# A nanobody against ribosomal protein bL21

The starting design is a nanobody modelled against the strands and an adjoining loop of its target, the bacterial large ribosomal subunit protein bL21.

Target: MAKNISTMPQFDHYAIFKTGGKQYQALEGKTIAIEKLNAQQGEIVTFDTVLLRKVDNKVEIGQPYLQSTIKAIVVKHDKGPKIVVFKFKRRKKYRKKTGHRQLMTIIRVQSI

Starting design: EVQLVESGGGLVQAGGSLRLSCVASGITSSDNFLAWYRQPPGNERDWVATILERRTFYADSVKGRFTVSRDNAKNTLYLQMNSLEPEDTATYYCWDPKRSIWGQGTLVTVSS

Predicted starting complex, target first:
């Protein structure tokens, strides 16, 4: 047997929520990076835009949102990976190099 | 049934100190996850401090003046408030984020 097949971990306790126009997977006890929030380190944030929740083999799907909430604690604010954007105007010999790092908030999910 | 009961509020002169208590009845959180919030008169409820396991976190406005501690034997959360200022006048609430349970609040009035 020469072929290695990567097996996806089976998630049996997670939720999908939406904030800042983006969706995120929340796993209790794990950190995730989301769009920056106006909250301090150690502050508790609550998300009520929960799209899907799986607990103990029960899957709940919101229409559009579930009644449950996700609680998380703000770990820190940070900048994402640096993305270098080159702007070129060939005729004028314009060269403009700008660095861009998206502002993010790192949260640790406490309950789904 | 889980309940949170705050006490220790009162009238105090600026520069003074008070210690608030929050007694939790029922089953304690396994991750020691509780918070203090306050609602100044005519304003929204603001985060004050969080305890998570053995870590404590404070809002910038109270850092260095307020201290959170917990007595697990008495299932009691404390907020020691020193160097009180008139801006600290508020109803103080204890909150269990996992259960979404608030206490009834205790009023602190700081006179100038």
């Amino acid at each position: 047997m020469a072929k290695n097949i990567s097996t996806m971990p089976q998630f049996d306790h997670y939720a999908i929520f939406k904030t800042g126009g983006k969706q995120y997977q929340a796993l209790e006890g794990k950190t995730i990076a989301i769009e920056k929030l106006n909250a301090q380190q150690g502050e508790i944030v609550t998300f009520d835009t929960v799209l899907l929740r799986k607990v103990d083999n029960k899957v709940e799907i919101g229409q559009p949102y579930l009644q449950s909430t996700i609680k998380a604690i703000v770990v820190k604010h940070d900048k994402g990976p640096k993305i270098v954007v080159f702007k070129f105007k060939r005729r004028k010999k314009y060269r403009k190099k700008t660095g861009h790092r998206q502002l993010m908030t790192i949260i640790r999910v406490q309950s789904i | 049934e889980v309940q949170l009961v705050e006490s220790g509020g009162g009238l105090v002169q600026a520069g003074g100190s008070l210690r608030l208590s929050c007694v939790a009845s029922g089953i304690t959180s396994s991750d020691n996850f509780l918070a203090w919030y306050r609602q100044p008169p005519g304003n929204e409820r603001d985060w004050v401090a969080t305890i998570l396991e053995r870590r404590t976190f404070y809002a910038d406005s109270v850092k260095g003046r307020f201290t959170v501690s917990r007595d697990n034997a008495k299932n009691t959360l404390y907020l020691q408030m020193n160097s009180l200022e008139p801006e600290d006048t508020a109803t103080y609430y204890c909150w269990d984020p996992k259960r979404s349970i608030w206490g009834q609040g205790t009023l602190v009035t700081v006179s100038s």

Numbering is sequential along each chain, without an antibody scheme. Binder Phe33 (CDR1), Thr50 (CDR2), Trp95 and Pro97 (both CDR3) surround target Ile44. CDR3 also meets target Lys71, while CDR2 and the framework cover target Gln40, Gly42, Glu43 and Ile73.

All structures and outcomes here are computed predictions, not measurements. Substitutions are always in the binder, each made on the running best, initially the starting design.

## Trial 1

Problem: Is Phe33→Arg + Glu53→Phe likely to make the binder stickier?

Solution: No, likely far less sticky. Phe33 lay against target Ile44 and Gln110, while Glu53 (CDR2) had no steady partner. The variant cannot be placed reliably, perhaps because charge suits the nonpolar isoleucine poorly.

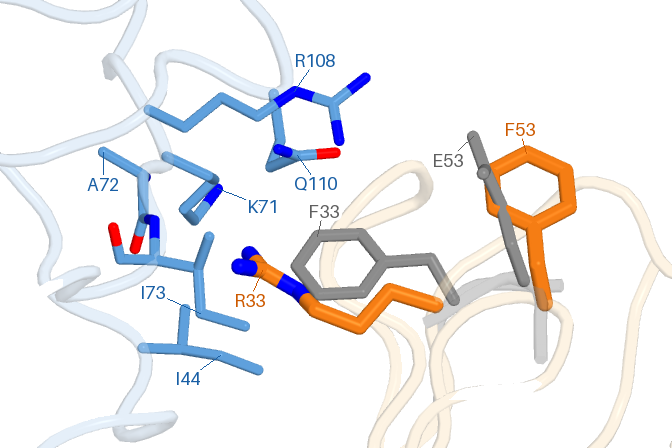
Phe33→Arg + Glu53→Phe overlaid on the earlier pose near target Ile44 and Gln110, with old side chains gray, new ones orange and target residues blue. Only one of the repeated predictions is pictured each time, with dashes for its possible hydrogen bonds; a bond that most other predictions lack is treated as absent in the text.

## Trial 2

Problem: Is the Asp31→Gln + Lys98→Tyr variant predicted to bind more poorly than the running best?

Solution: Yes, much more poorly. Asp31 (CDR1) and Lys98 (CDR3) only grazed the target around Gln110, so their contacts do not explain why the pose becomes uncertain.

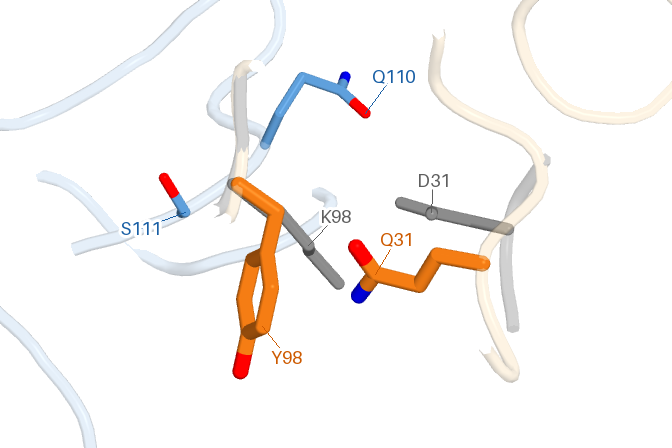
Asp31→Gln + Lys98→Tyr beside target Gln110 and Ser111.

## Trial 3

Problem: Is Phe57→Tyr + Lys98→Leu expected to leave the target bound more firmly?

Solution: Yes, more firmly, and both substitutions carry forward. In CDR2, Tyr57 keeps the ring's contacts with target Gly42 and Ile73 and adds Gln41, a polar neighbor that may suit its hydroxyl. Leu98 merely brushes target Ser111. Either change could be responsible.

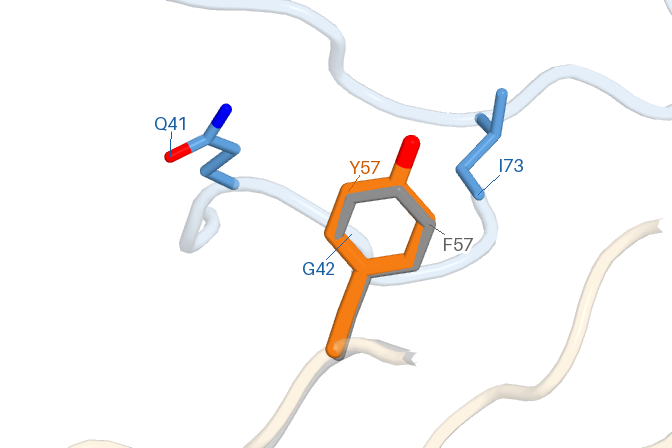
Phe57→Tyr beside target Gln41, Gly42 and Ile73.

## Trial 4

Problem: Is Thr50→Val + Pro97→Arg likely to make the binder stickier?

Solution: No, likely less sticky. Valine lacks the hydroxyl that probably bonded Thr50 to the backbone of target Gly42, and Pro97's contacts with target Ile44 and Lys71 disappear. The binder relocates, with Val50 against target Ile61 and Arg97 hydrogen-bonding to target Gly62, Gln63 and Pro64.

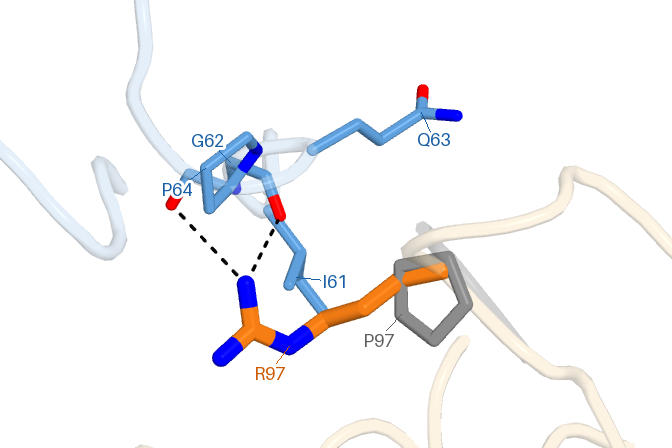
Pro97→Arg near target Ile61 through Pro64, with the old binder overlaid on the new pose.

## Trial 5

Problem: Is the Thr50→Tyr + Leu52→His variant predicted to be a poorer binder?

Solution: Yes, far poorer, with no dependable pose. Thr50 bonded to target Gly42, and Leu52 (CDR2) rested on target Ile73 and Gln110. Tyrosine may crowd the first site, and histidine may be too polar for the second.

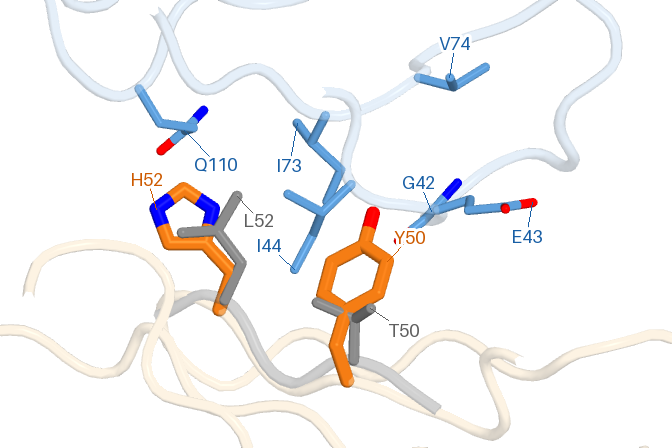
Thr50→Tyr + Leu52→His overlaid on the earlier pose near target Gly42, Ile44 and Ile73.

## Trial 6

Problem: Is Tyr57→Arg + Leu98→Tyr expected to give a firmer hold on the target?

Solution: No, a much looser one, with no clear placement. Flexible, charged arginine may poorly replace the ring covering target Gln41, Gly42 and Ile73, though added bulk near target Ser111 could also matter.

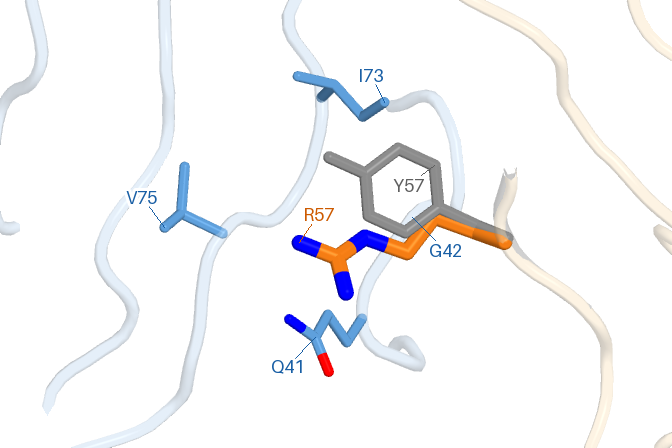
Tyr57→Arg overlaid on the earlier pose near target Gln41, Gly42 and Ile73.

## Trial 7

Problem: Is Pro97→Asn + Leu98→Ile likely to make the binder stickier?

Solution: No, likely far less sticky, and the pose is uncertain. Pro97 pressed against target Ile44, whereas Leu98 hardly reached the target. Polar asparagine plausibly makes a poor partner for that isoleucine.

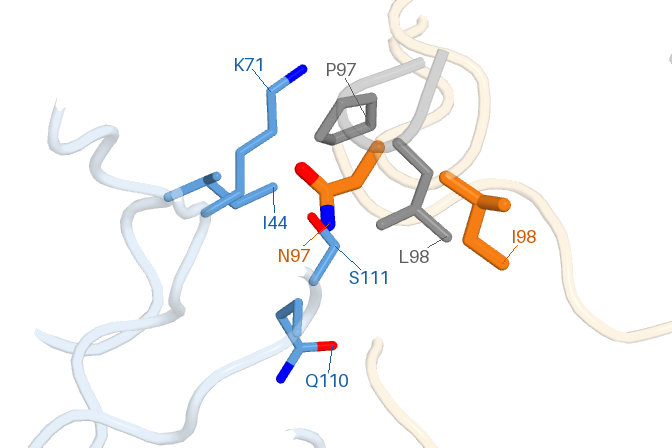
Pro97→Asn + Leu98→Ile beside target Ile44, Lys71 and Ser111.

## Trial 8

Problem: Is the Phe33→Leu + Ala59→His variant predicted to be a poorer binder?

Solution: No, a better one, and it becomes the running best. Leu33 retains contact with target Ile44 and Gln110. In CDR2, the larger His59 rests against target Gln40, which alanine only skimmed. Binder Asp60 gains a hydrogen bond to that glutamine, while binder Thr50 leaves target Ile44. Closer enclosure of the glutamine may explain the gain, but neither substitution is tested alone.

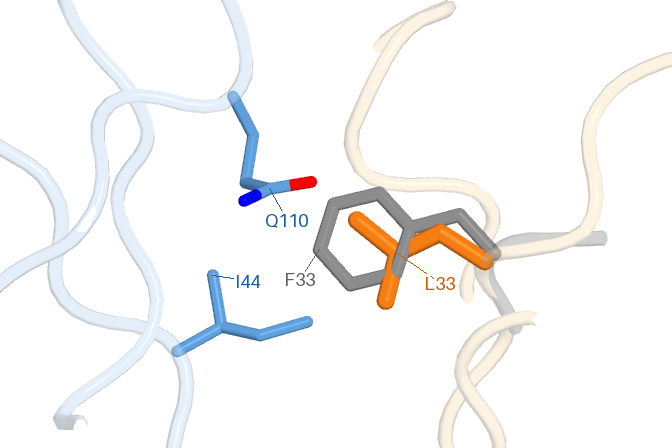
Phe33→Leu beside target Ile44 and Gln110.

## Trial 9

Problem: Is Leu33→Ile + Pro97→Leu expected to leave the target bound more firmly?

Solution: No, far less firmly, without a convincing pose. Both original residues touched target Ile44. Their replacements remain nonpolar, suggesting that shape matters here too.

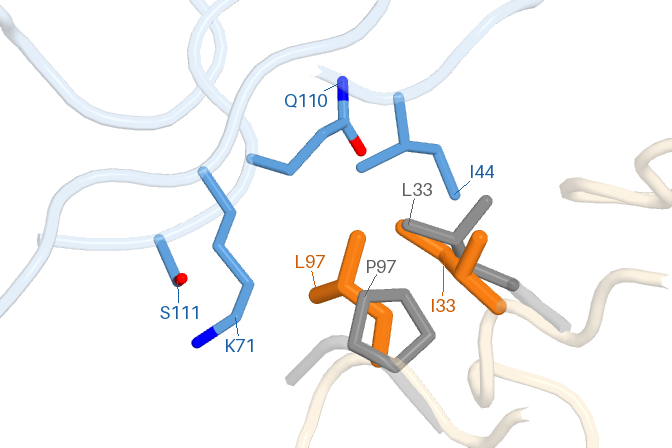
Leu33→Ile + Pro97→Leu beside target Ile44, Lys71 and Gln110.

## Trial 10

Problem: Is Tyr57→Leu + His59→Tyr likely to make the binder stickier?

Solution: No, likely much less sticky, with no reliable placement. Leucine may not match tyrosine's flat cover over target Gln41, Gly42 and Ile73, and Tyr59 may be too large for histidine's place against target Gln40.

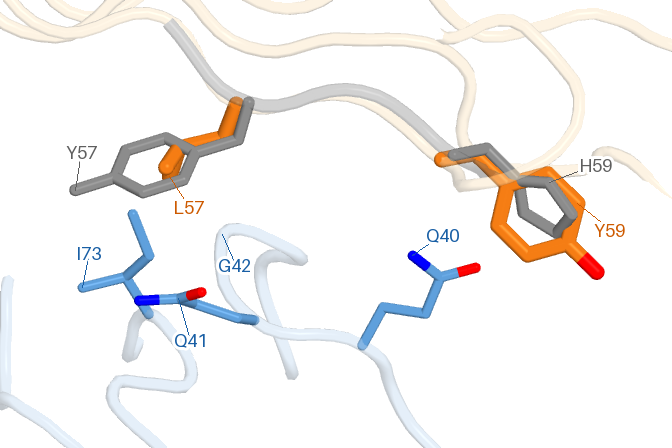
Tyr57→Leu + His59→Tyr overlaid on the earlier pose near target Gln40, Gln41 and Gly42.

## Trial 11

Problem: Is the Leu98→Gln + Ser100→Gly variant predicted to be a poorer binder?

Solution: Yes, poorer. Leu98, by now resting on target Gln110, gives way to a glutamine that hydrogen-bonds to that residue's backbone. Gly100 loses serine's hydrogen bond to target Lys71 and may loosen CDR3, possibly outweighing the new bond.

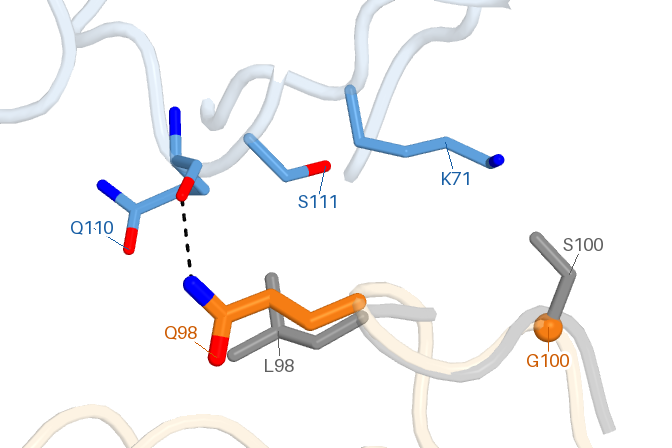
Leu98→Gln + Ser100→Gly beside target Lys71 and Gln110.

## Trial 12

Problem: Is Trp95→Tyr + Pro97→Glu expected to give a firmer hold on the target?

Solution: No, a far weaker one. A smaller ring and a charge probably spoil the nonpolar cover over target Ile44. The binder shifts, setting Tyr95 on target Phe11 and Glu97 against target Tyr14 and Lys54. A salt bridge to that lysine apparently cannot compensate.

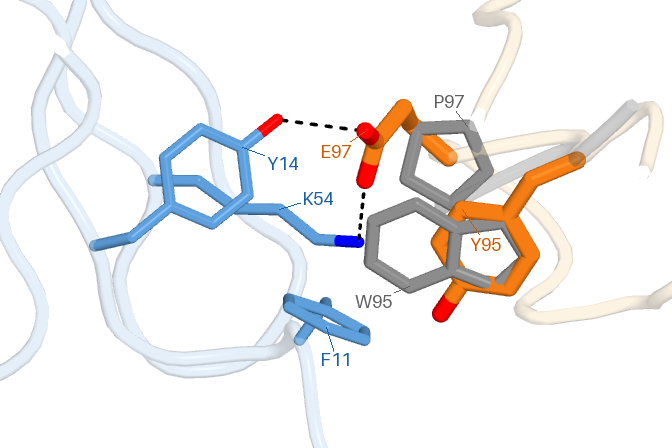
Trp95→Tyr + Pro97→Glu near target Phe11, Tyr14 and Lys54, with the old binder overlaid on the new pose.

## Trial 13

Problem: Is Pro97→Val + Ser100→Asp likely to make the binder stickier?

Solution: Yes, likely stickier, and both are kept. Val97 preserves proline's contact with target Ile44 and also leans on target Lys71. Asp100 replaces serine's hydrogen bond to that lysine with packing and a salt bridge. Compact nonpolar shape and complementary charge may both contribute.

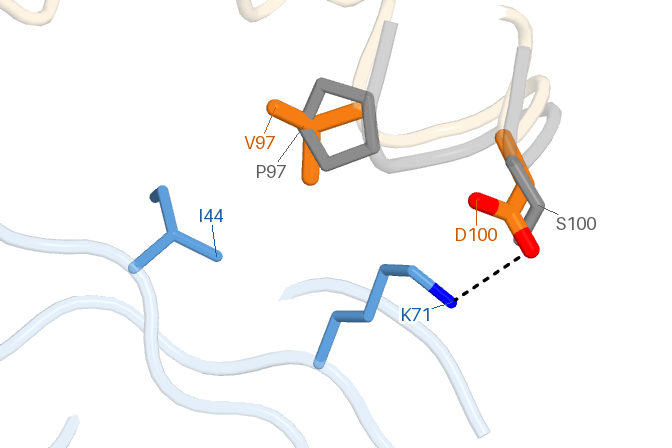
Pro97→Val + Ser100→Asp beside target Ile44 and Lys71.

## Trial 14

Problem: Is the Leu52→Phe + Tyr57→Val variant predicted to be a poorer binder?

Solution: Yes, far poorer. Phe52 settles against target Ile73, which Leu52 only grazes in the running best. Val57 keeps target Gly42 but loses Gln41, suggesting that valine lacks the ring's reach.

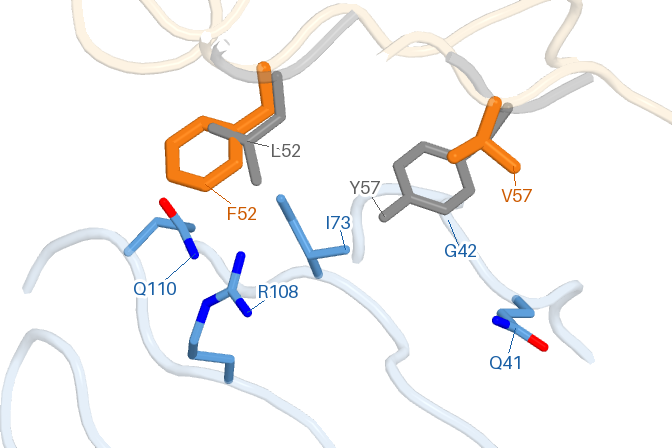
Leu52→Phe + Tyr57→Val beside target Gln41, Gly42 and Ile73.

## Trial 15

Problem: Is Tyr57→Asp + Leu98→Tyr expected to leave the target bound more firmly?

Solution: No, much less firmly, and no trustworthy pose emerges. Short, charged aspartate probably cannot cover target Gln41 and Gly42 as the ring did, while tyrosine may not fit leucine's place on target Gln110.

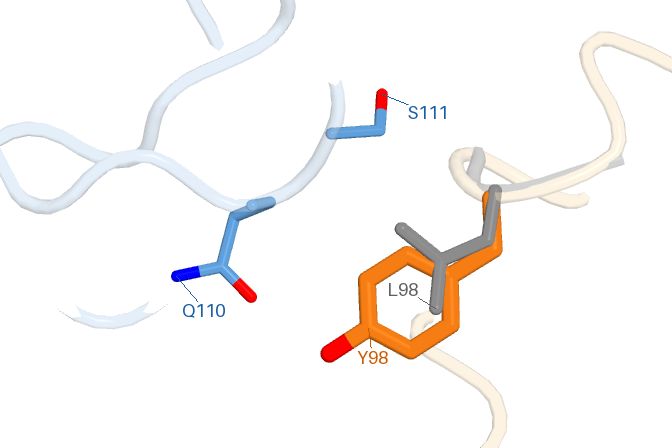
Leu98→Tyr overlaid on the earlier pose near target Gln110 and Ser111.

## Trial 16

Problem: Is Leu33→Phe + Asp100→Tyr likely to make the binder stickier?

Solution: No, likely far less sticky, with its placement in doubt. Phe33 sat against target Ile44 and Gln110 in earlier designs, so losing the salt bridge to target Lys71 seems the likelier cause.

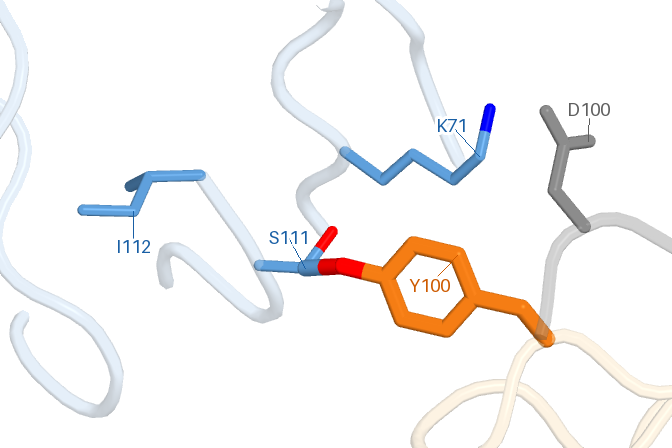
Asp100→Tyr beside target Lys71, Ser111 and Ile112.

## Trial 17

Problem: Is the Leu33→His + His59→Gln variant predicted to be a poorer binder?

Solution: Yes, much poorer, with no settled pose. His33 may be too polar for leucine's spot against target Ile44, and Gln59 lacks the ring that lay on target Gln40.

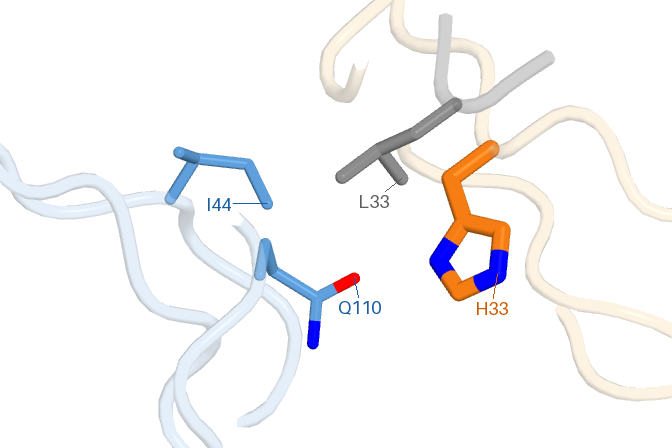
Leu33→His beside target Ile44 and Gln110.

## What the target wants

The overall best is the trial 13 design, predicted to bind far better than the start. It carries Phe33→Leu + Phe57→Tyr + Ala59→His + Pro97→Val + Lys98→Leu + Ser100→Asp.

Final design: EVQLVESGGGLVQAGGSLRLSCVASGITSSDNLLAWYRQPPGNERDWVATILERRTYYHDSVKGRFTVSRDNAKNTLYLQMNSLEPEDTATYYCWDVLRDIWGQGTLVTVSS

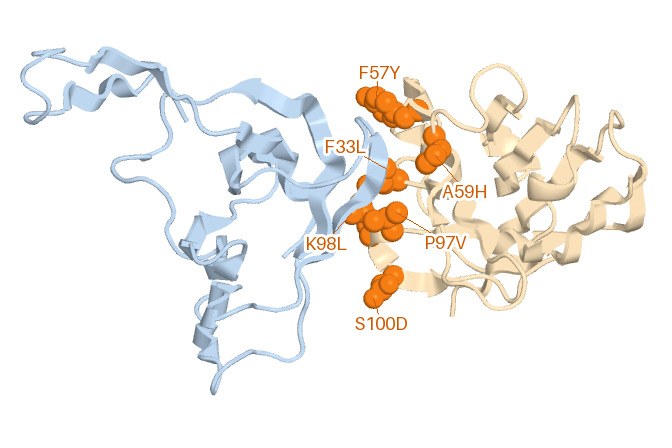
The final complex, with the target pale blue, the binder pale orange and side chains that differ from the start as orange spheres.

The predictions favor well-fitted nonpolar side chains around target Ile44, supplied by binder Leu33, Trp95 and Val97, with Leu98 on target Gln110 and acidic Asp100 facing target Lys71. Along target Gln40 to Gly42, they favor rings at binder Tyr57 and His59, supported by framework Trp47 and hydrogen bonds from Thr50, Asp60 and the Tyr58 backbone.

They disfavor polar or charged residues at binder positions 33 and 97, nonaromatic residues at 57, tyrosine at 98 and replacing Thr50. Even nonpolar swaps around target Ile44 can be costly. Because every trial pairs two substitutions, these single-position preferences remain inferences.